# Mutating a minibinder against a TIGR02444 family protein

The target is a TIGR02444 family protein.

Target sequence: MSQHARLPLTLDQLWQFSLQYYSAREIKEACLHLQNHFHGNVNLLLMLKWLDEAKLTFAPQDWSKITQSLGNIESLLRDYRELRRKLKVHVSDSLYKETLHFELQLEKQQQTALVNCINSLTLTDCEHPHLVEQYCLQLGAERLVRIFIQPVSSQSHNL

Starting binder sequence: VSYDQLKDIVDQAKEYADELEEVEEDHHHHHHHDDDDKDKVKESILAIIQAEFALLFVALAMMMYSSSSSDEFV

All structures and effects on binding described here are a computer model's predictions, plausible perhaps, but never measured.

## A17E and M64W

The first mutant combines A17E and M64W, and its predicted binding is far weaker than that of the starting design, our initial reference. In that reference, Ala17 on binder helix 1 rests against the target's Leu87, and Met64 on helix 2 against the target's Gln109.

The mutant cannot be placed reliably on the target, so there are no new contacts to inspect. A charge beside a leucine may be costly, as may a bulky tryptophan, but the two effects cannot be separated. Neither mutation is kept.

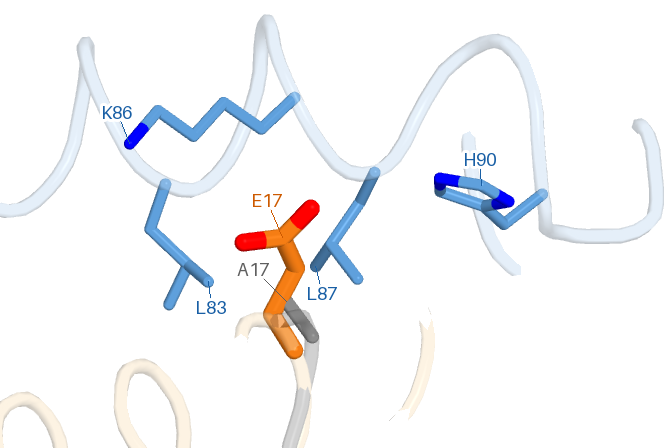
A17E near the target's Leu83, Lys86, Leu87 and His90, with the old side chain in gray, the new one in orange and target residues in blue. Each close-up shows one of several predicted models, with close polar atoms joined by dashes; the text goes by what most predictions agree on, which may be fewer bonds.

## A17V and L60F

Pairing A17V with L60F makes predicted binding stronger. Binder residue 17 stays nonpolar, with valine lying against the target's Lys86 where alanine meets Leu87. On helix 2, Phe60 retains leucine's contacts with the target's Phe102 and Gln109 and reaches Leu106 in place of Gln105.

Larger nonpolar side chains plausibly fill the interface better, although neither mutation can be credited alone. Both go into the new reference.

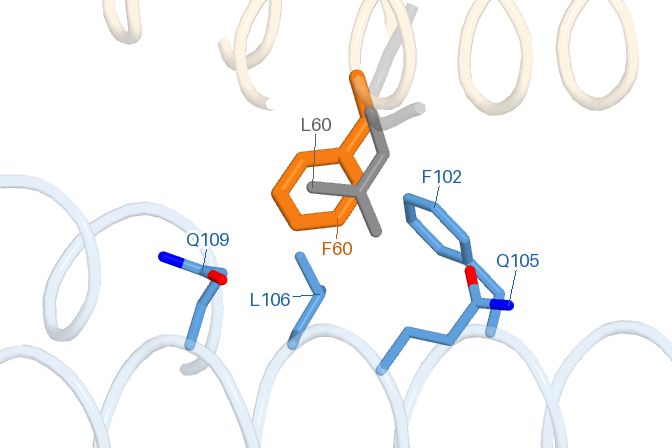
L60F beside the target's Phe102, Gln105, Leu106 and Gln109.

## Q5T and K42I

With Q5T and K42I, the design is expected to bind far more weakly. Neither Gln5 nor Lys42 has a lasting contact with the target, and Thr5 has none either. Ile42, however, settles against the target's Leu87, Val91 and Leu95, and the binder shifts position. Its Leu20 leaves the target's His90, and its Glu21 loses a salt bridge to the target's Lys86.

New hydrophobic contacts can evidently come at the expense of existing ones. The reference is unchanged.

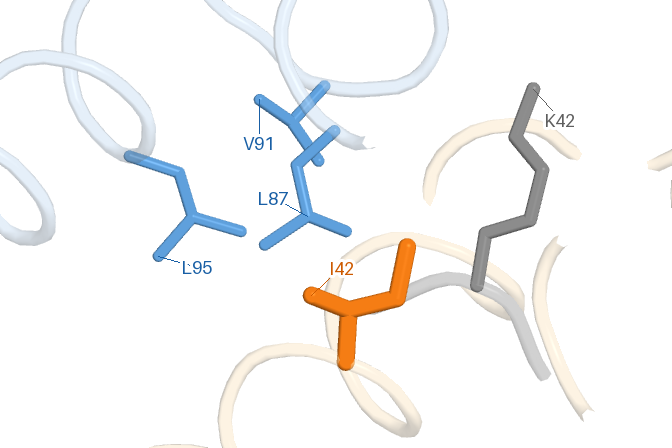
K42I with the target's Leu87, Val91 and Leu95, the old binder superimposed on the new pose.

## F57K

The single mutation F57K strengthens predicted binding. The binder's Phe57 leans on the target's Phe102. Lys57 preserves that contact and adds a salt bridge to the target's Glu98. Lysine probably suits this spot because its hydrocarbon stem can lie along a ring while its charged tip reaches an acid.

One helical turn away, the binder's Phe53 trades the target's Leu83 and Leu87 for Leu95, Glu98 and Phe102, which may also contribute. The reference now carries A17V, F57K and L60F.

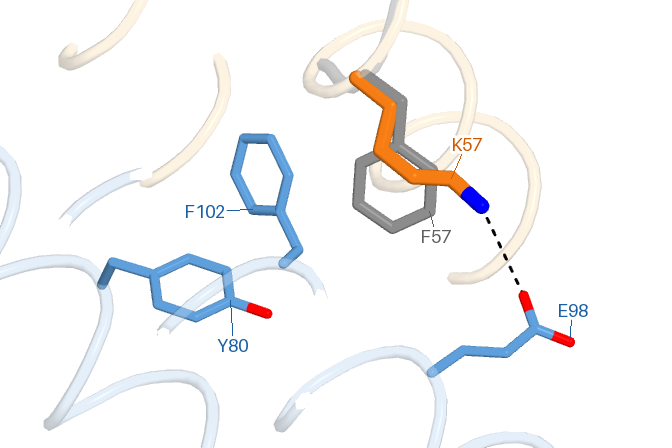
F57K among the target's Tyr80, Glu98 and Phe102.

## K14D and E24K

Two charge reversals, K14D and E24K, leave predicted binding about the same. The binder's Lys14 forms salt bridges with the target's Asp79 and Glu82. Asp14 pairs instead with the target's Lys86, which loses its bridge to binder Glu21. Lys24 hydrogen-bonds to the target's His90, just as Glu24 does.

Because this stretch of the target offers both charges, it seems able to accommodate different pairings. Neither mutation is adopted.

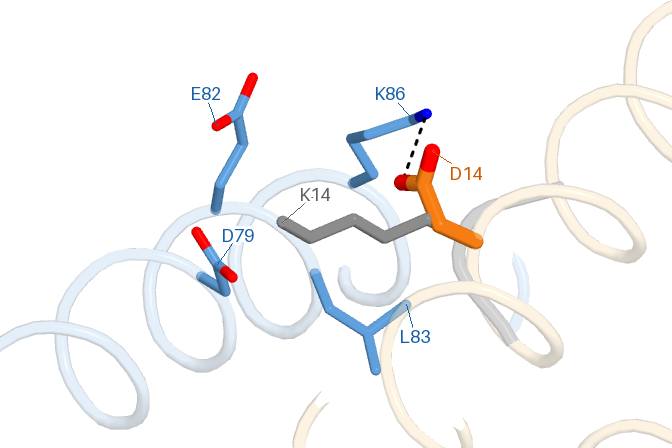
K14D facing the target's Asp79, Glu82, Leu83 and Lys86.

## S66Q and S67Q

Modelled binding hardly moves with S66Q and S67Q. Both serines lie toward the end of binder helix 2, with no stable hold on the target. Gln66 stays out of contact and Gln67 only grazes the target's Gln109, so the longer side chains find little to do. The serines stay.

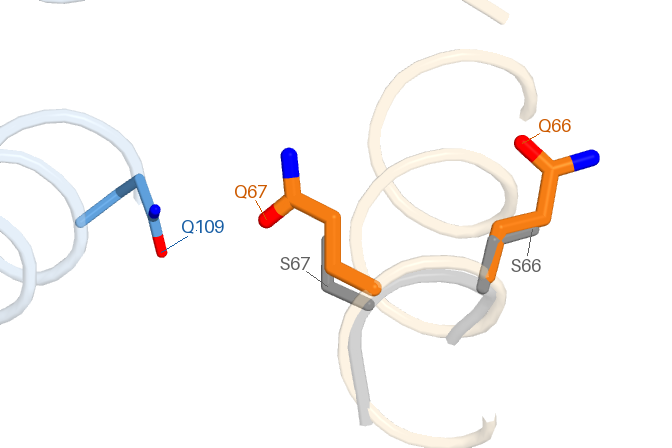
S66Q and S67Q, shown with the target's Gln109.

## V10F

V10F weakens predicted binding greatly. Val10, on binder helix 1, fits against the target's Asp79 and Leu83. Phenylalanine touches these as well as Leu76 and Tyr80, but its neighbors lose out. Binder Tyr3 parts from the target's Ile73, and binder Lys7 loses both its hydrogen bond to the target's Ser75 and its contact with Leu76.

The ring is probably too large to let this end of the helix sit properly, and valine is retained.

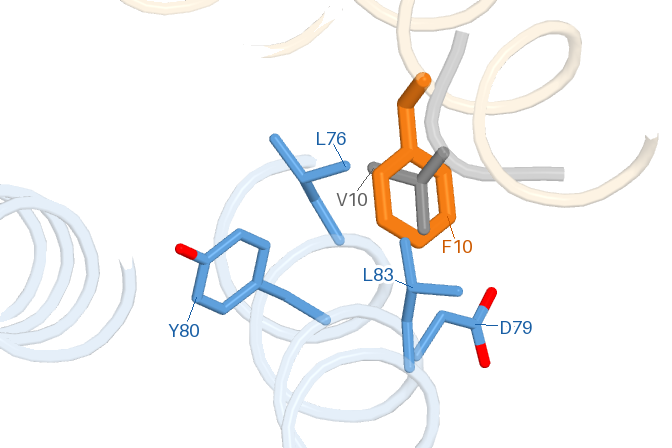
V10F against the target's Leu76, Asp79, Tyr80 and Leu83.

## Y3N and L56F

The mutant carrying Y3N and L56F is predicted to bind much more weakly. The binder's Tyr3 spreads across the target's Asn72, Ile73 and Leu76, whereas Asn3 reaches only Asn72, hydrogen-bonding to its backbone. Binder Phe56 keeps leucine's contacts with the target's Tyr80 and Phe102 and adds Leu76, and the whole binder moves.

Lost nonpolar cover at position 3, crowding at position 56, or both could be responsible. The pair is discarded.

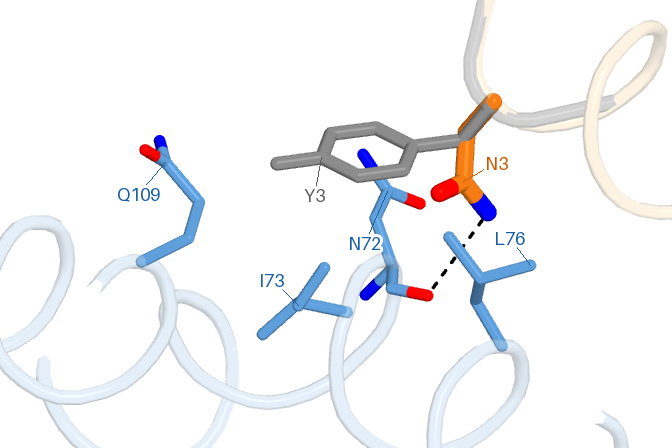
Y3N with the target's Asn72, Ile73, Leu76 and Gln109.

## S69L

S69L makes no real difference to computed binding. Neither serine nor leucine engages the target from this far end of binder helix 2. A hydrophobic side chain presumably gains little without a partner surface, and the mutation is left out.

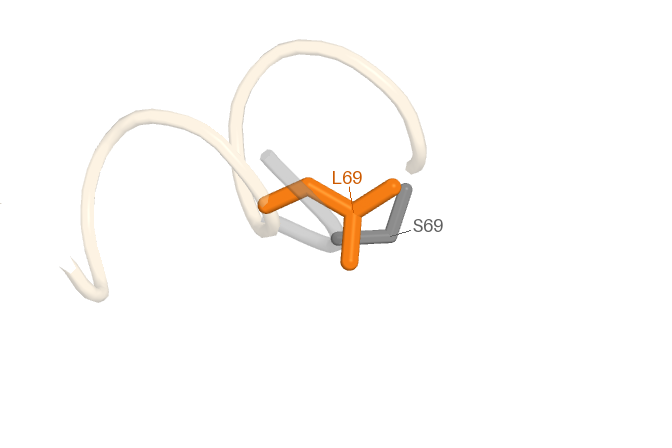
S69L, with no target residue near enough to show.

## M64Q

Predicted affinity holds level with M64Q. The binder's Met64 lies against the target's Gln109, and Gln64 forms a hydrogen bond with the same residue. The two side chains are similar in length, and swapping packing for a polar bond looks like an even trade. The reference keeps methionine.

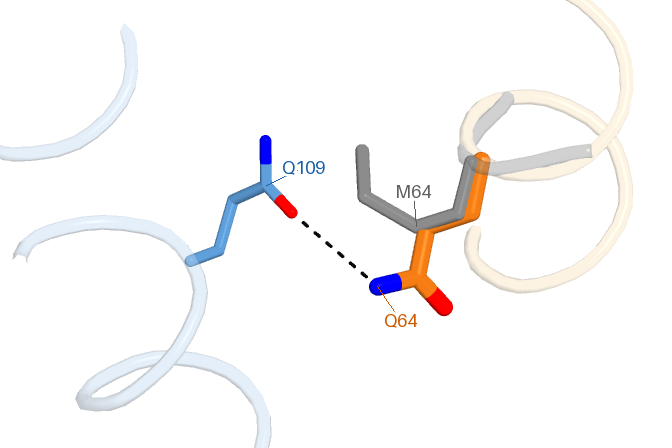
M64Q next to the target's Gln109.

## A13I and E24K

Together, A13I and E24K give much the same predicted binding as the reference. Binder Ile13 touches the target's Leu83, as alanine does, and its extra bulk finds no new partner. Binder Lys24 rests against the target's His90 without the hydrogen bond that Glu24 makes, suggesting that this bond is dispensable. Neither is carried forward.

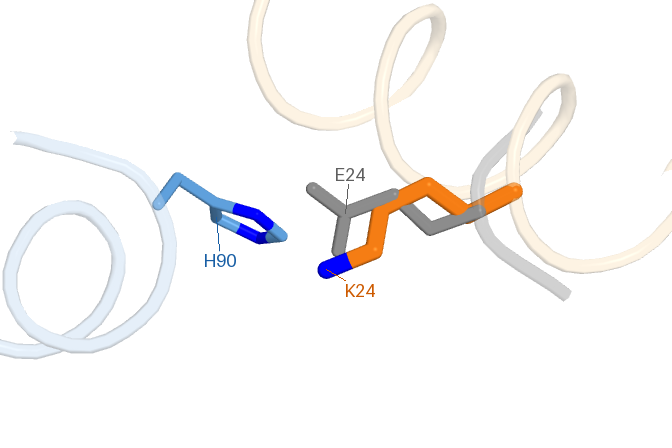
E24K beside the target's His90.

## A13I and Q50A

Combining A13I with Q50A is also neutral for predicted binding. Ile13 again meets the target's Leu83. On binder helix 2, Gln50 lies against the target's Leu95, which the short Ala50 only brushes. That contact appears to be worth little, unless isoleucine is compensating for its loss. The reference stands.

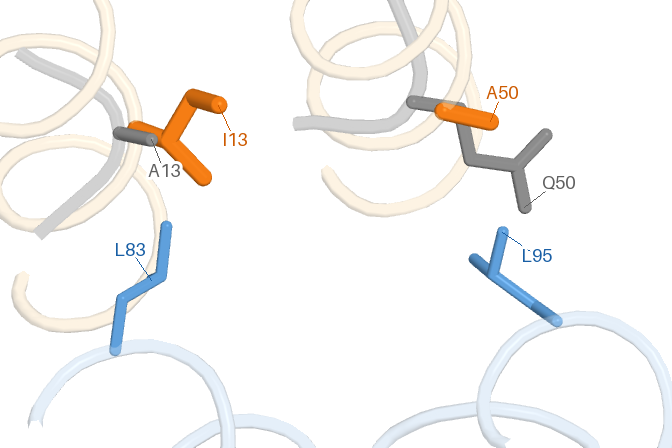
A13I and Q50A with the target's Leu83 and Leu95.

## Q50A and M64Q

When Q50A accompanies M64Q, expected binding is essentially unchanged. Binder Ala50 has no persistent contact with the target's Leu95, and Gln64 only skims the target's Gln109. Loosening both contacts at no clear cost suggests that these positions are peripheral. The mutant is set aside.

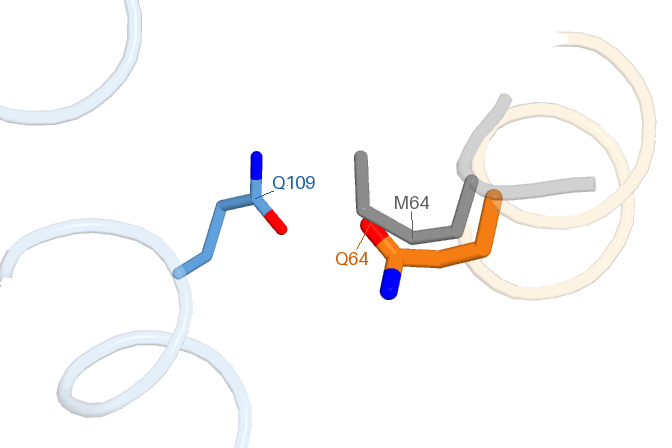
M64Q near the target's Gln109.

## A13I and H32D

A13I plus H32D neither strengthens nor weakens predicted binding appreciably. Binder residue 13 still sits on the target's Leu83, while residue 32, in a binder loop, has no regular target partner as histidine or aspartate. Across its pairings, isoleucine at position 13 looks tolerated without being useful. Both mutations are dropped.

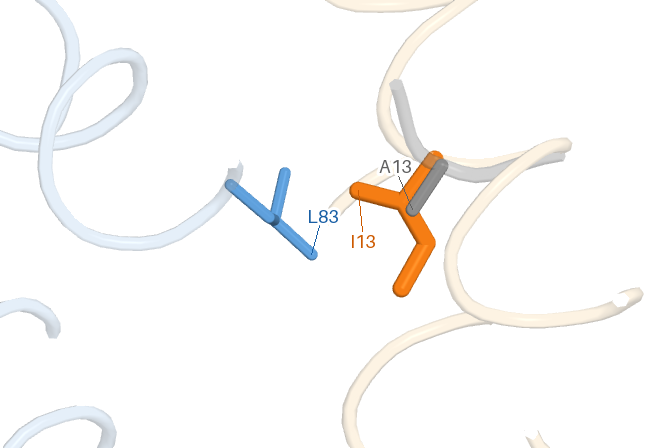
A13I against the target's Leu83.

## F53K

Predicted binding becomes far weaker with F53K. The binder's Phe53 nestles among the target's Tyr80, Leu95, Glu98, Thr99 and Phe102, and with lysine there the binder has no dependable placement.

Compare F57K, the same substitution one turn along. Position 53 is probably more enclosed, so lysine would bury a charge while removing a ring from the center of the interface. Phe53 remains.

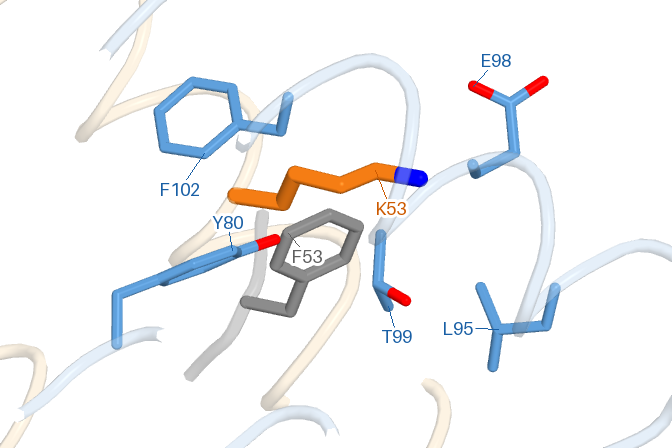
F53K amid the target's Tyr80, Leu95, Glu98, Thr99 and Phe102.

## K42I

On its own, K42I leaves modelled binding about where it is, and it is not kept. Binder Ile42, like Lys42, makes no sustained contact with the target here. This points to Q5T, or the combination, as the source of the earlier loss. The inference is tentative, since the reference has acquired F57K in between and the contacts show no role for Gln5.

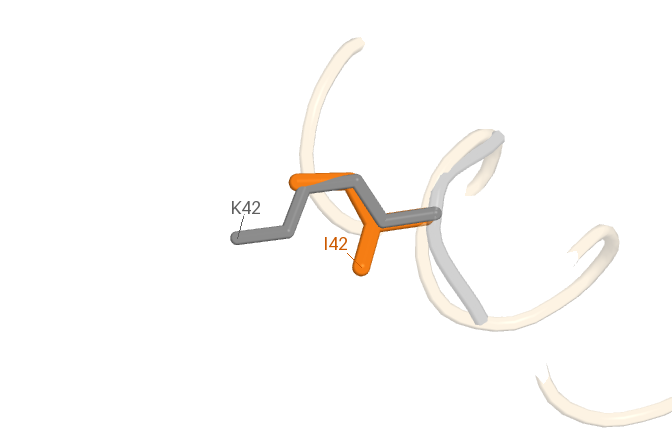
K42I, with no target residue within drawing distance.

## D11E and D18N

The conservative mutations D11E and D18N have little effect on predicted binding. Binder Asp11 sits near the target's Asp79, and Glu11 leaves that meeting of negative charges unresolved. Asn18 replaces Asp18's salt bridge to the target's Lys86 with a hydrogen bond, while binder Lys7 loses its hydrogen bond to the target's Ser75. These polar contacts appear forgiving, and the reference stays as it is.

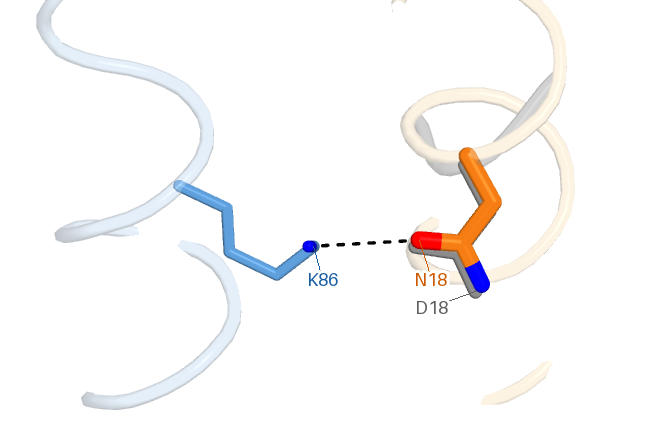
D18N alongside the target's Lys86.

## L6G

L6G yields much weaker predicted binding and is rejected. The binder's Leu6 presses against the target's Leu76, which glycine, lacking a side chain, can scarcely reach. Losing this hydrophobic contact is a likely cause. Glycine also favors helices poorly and may loosen the start of helix 1.

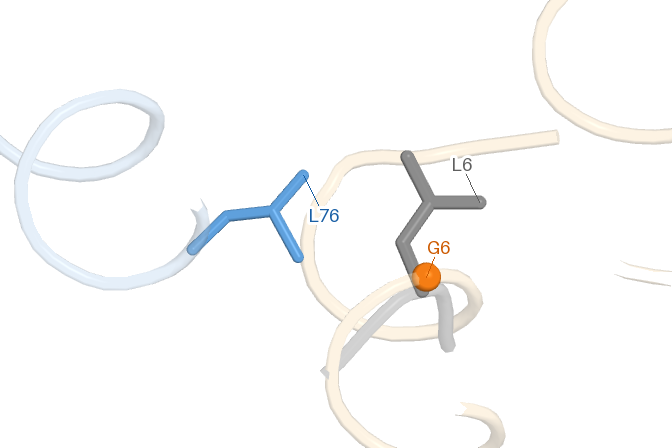
L6G opposite the target's Leu76.

## F60V

With F60V, computed binding is weaker. The binder's Phe60 spans the target's Phe102, Gln105, Leu106 and Gln109, while valine holds on to only Phe102 and Leu106. A short, branched side chain apparently covers too little of this target helix. That fits a contribution from L60F to the earlier gain without proving it, and Phe60 is kept.

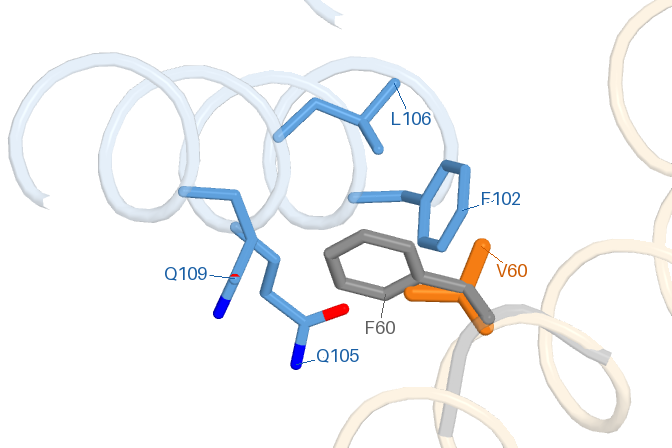
F60V with the target's Phe102, Gln105, Leu106 and Gln109.

## The final design: A17V, F57K and L60F

The best design overall carries A17V, F57K and L60F. It is predicted to bind more strongly than the starting design, with a confidently modelled interface.

Final binder sequence: VSYDQLKDIVDQAKEYVDELEEVEEDHHHHHHHDDDDKDKVKESILAIIQAEFALLKVAFAMMMYSSSSSDEFV

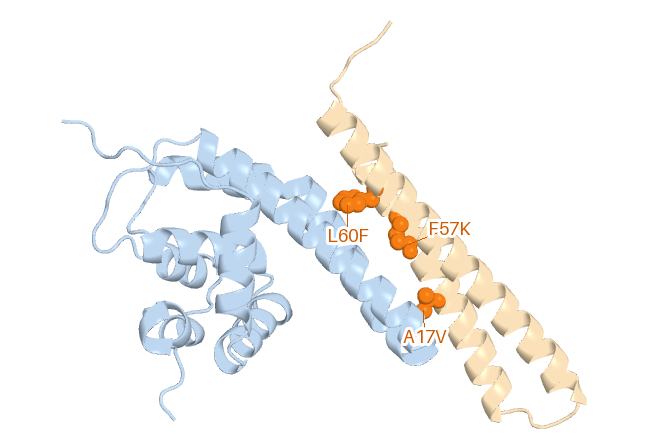
The whole final complex, with the target in pale blue, the binder in pale orange and the side chains changed by A17V, F57K and L60F as orange spheres.

## What this target wants from a binder

On binder helix 2, the predictions favor aromatic rings at positions 53 and 60. Phe53 occupies the patch around the target's Tyr80, Leu95 and Phe102, and Phe60 covers the surface from Phe102 to Gln109. Between them, position 57 does better with lysine, which combines packing with a salt bridge to the target's Glu98.

On helix 1, they favor nonpolar side chains of matching size: leucine at position 6 against the target's Leu76, and a compact valine at position 10 against Asp79 and Leu83. The binder's Tyr3 and Val17, along with Leu56 on helix 2, also look worth keeping, though the evidence comes only from paired mutations. Binder positions 11, 13, 14, 18, 24, 50 and 64 tolerate some substitution with no predicted gain.

The predictions argue against a positive charge at binder position 53, a bulky ring at 10, glycine at 6 and a small side chain at 60, and less certainly against an acid at 17. They also disfavor designs that gain contacts while displacing those that seat helix 1 on the target.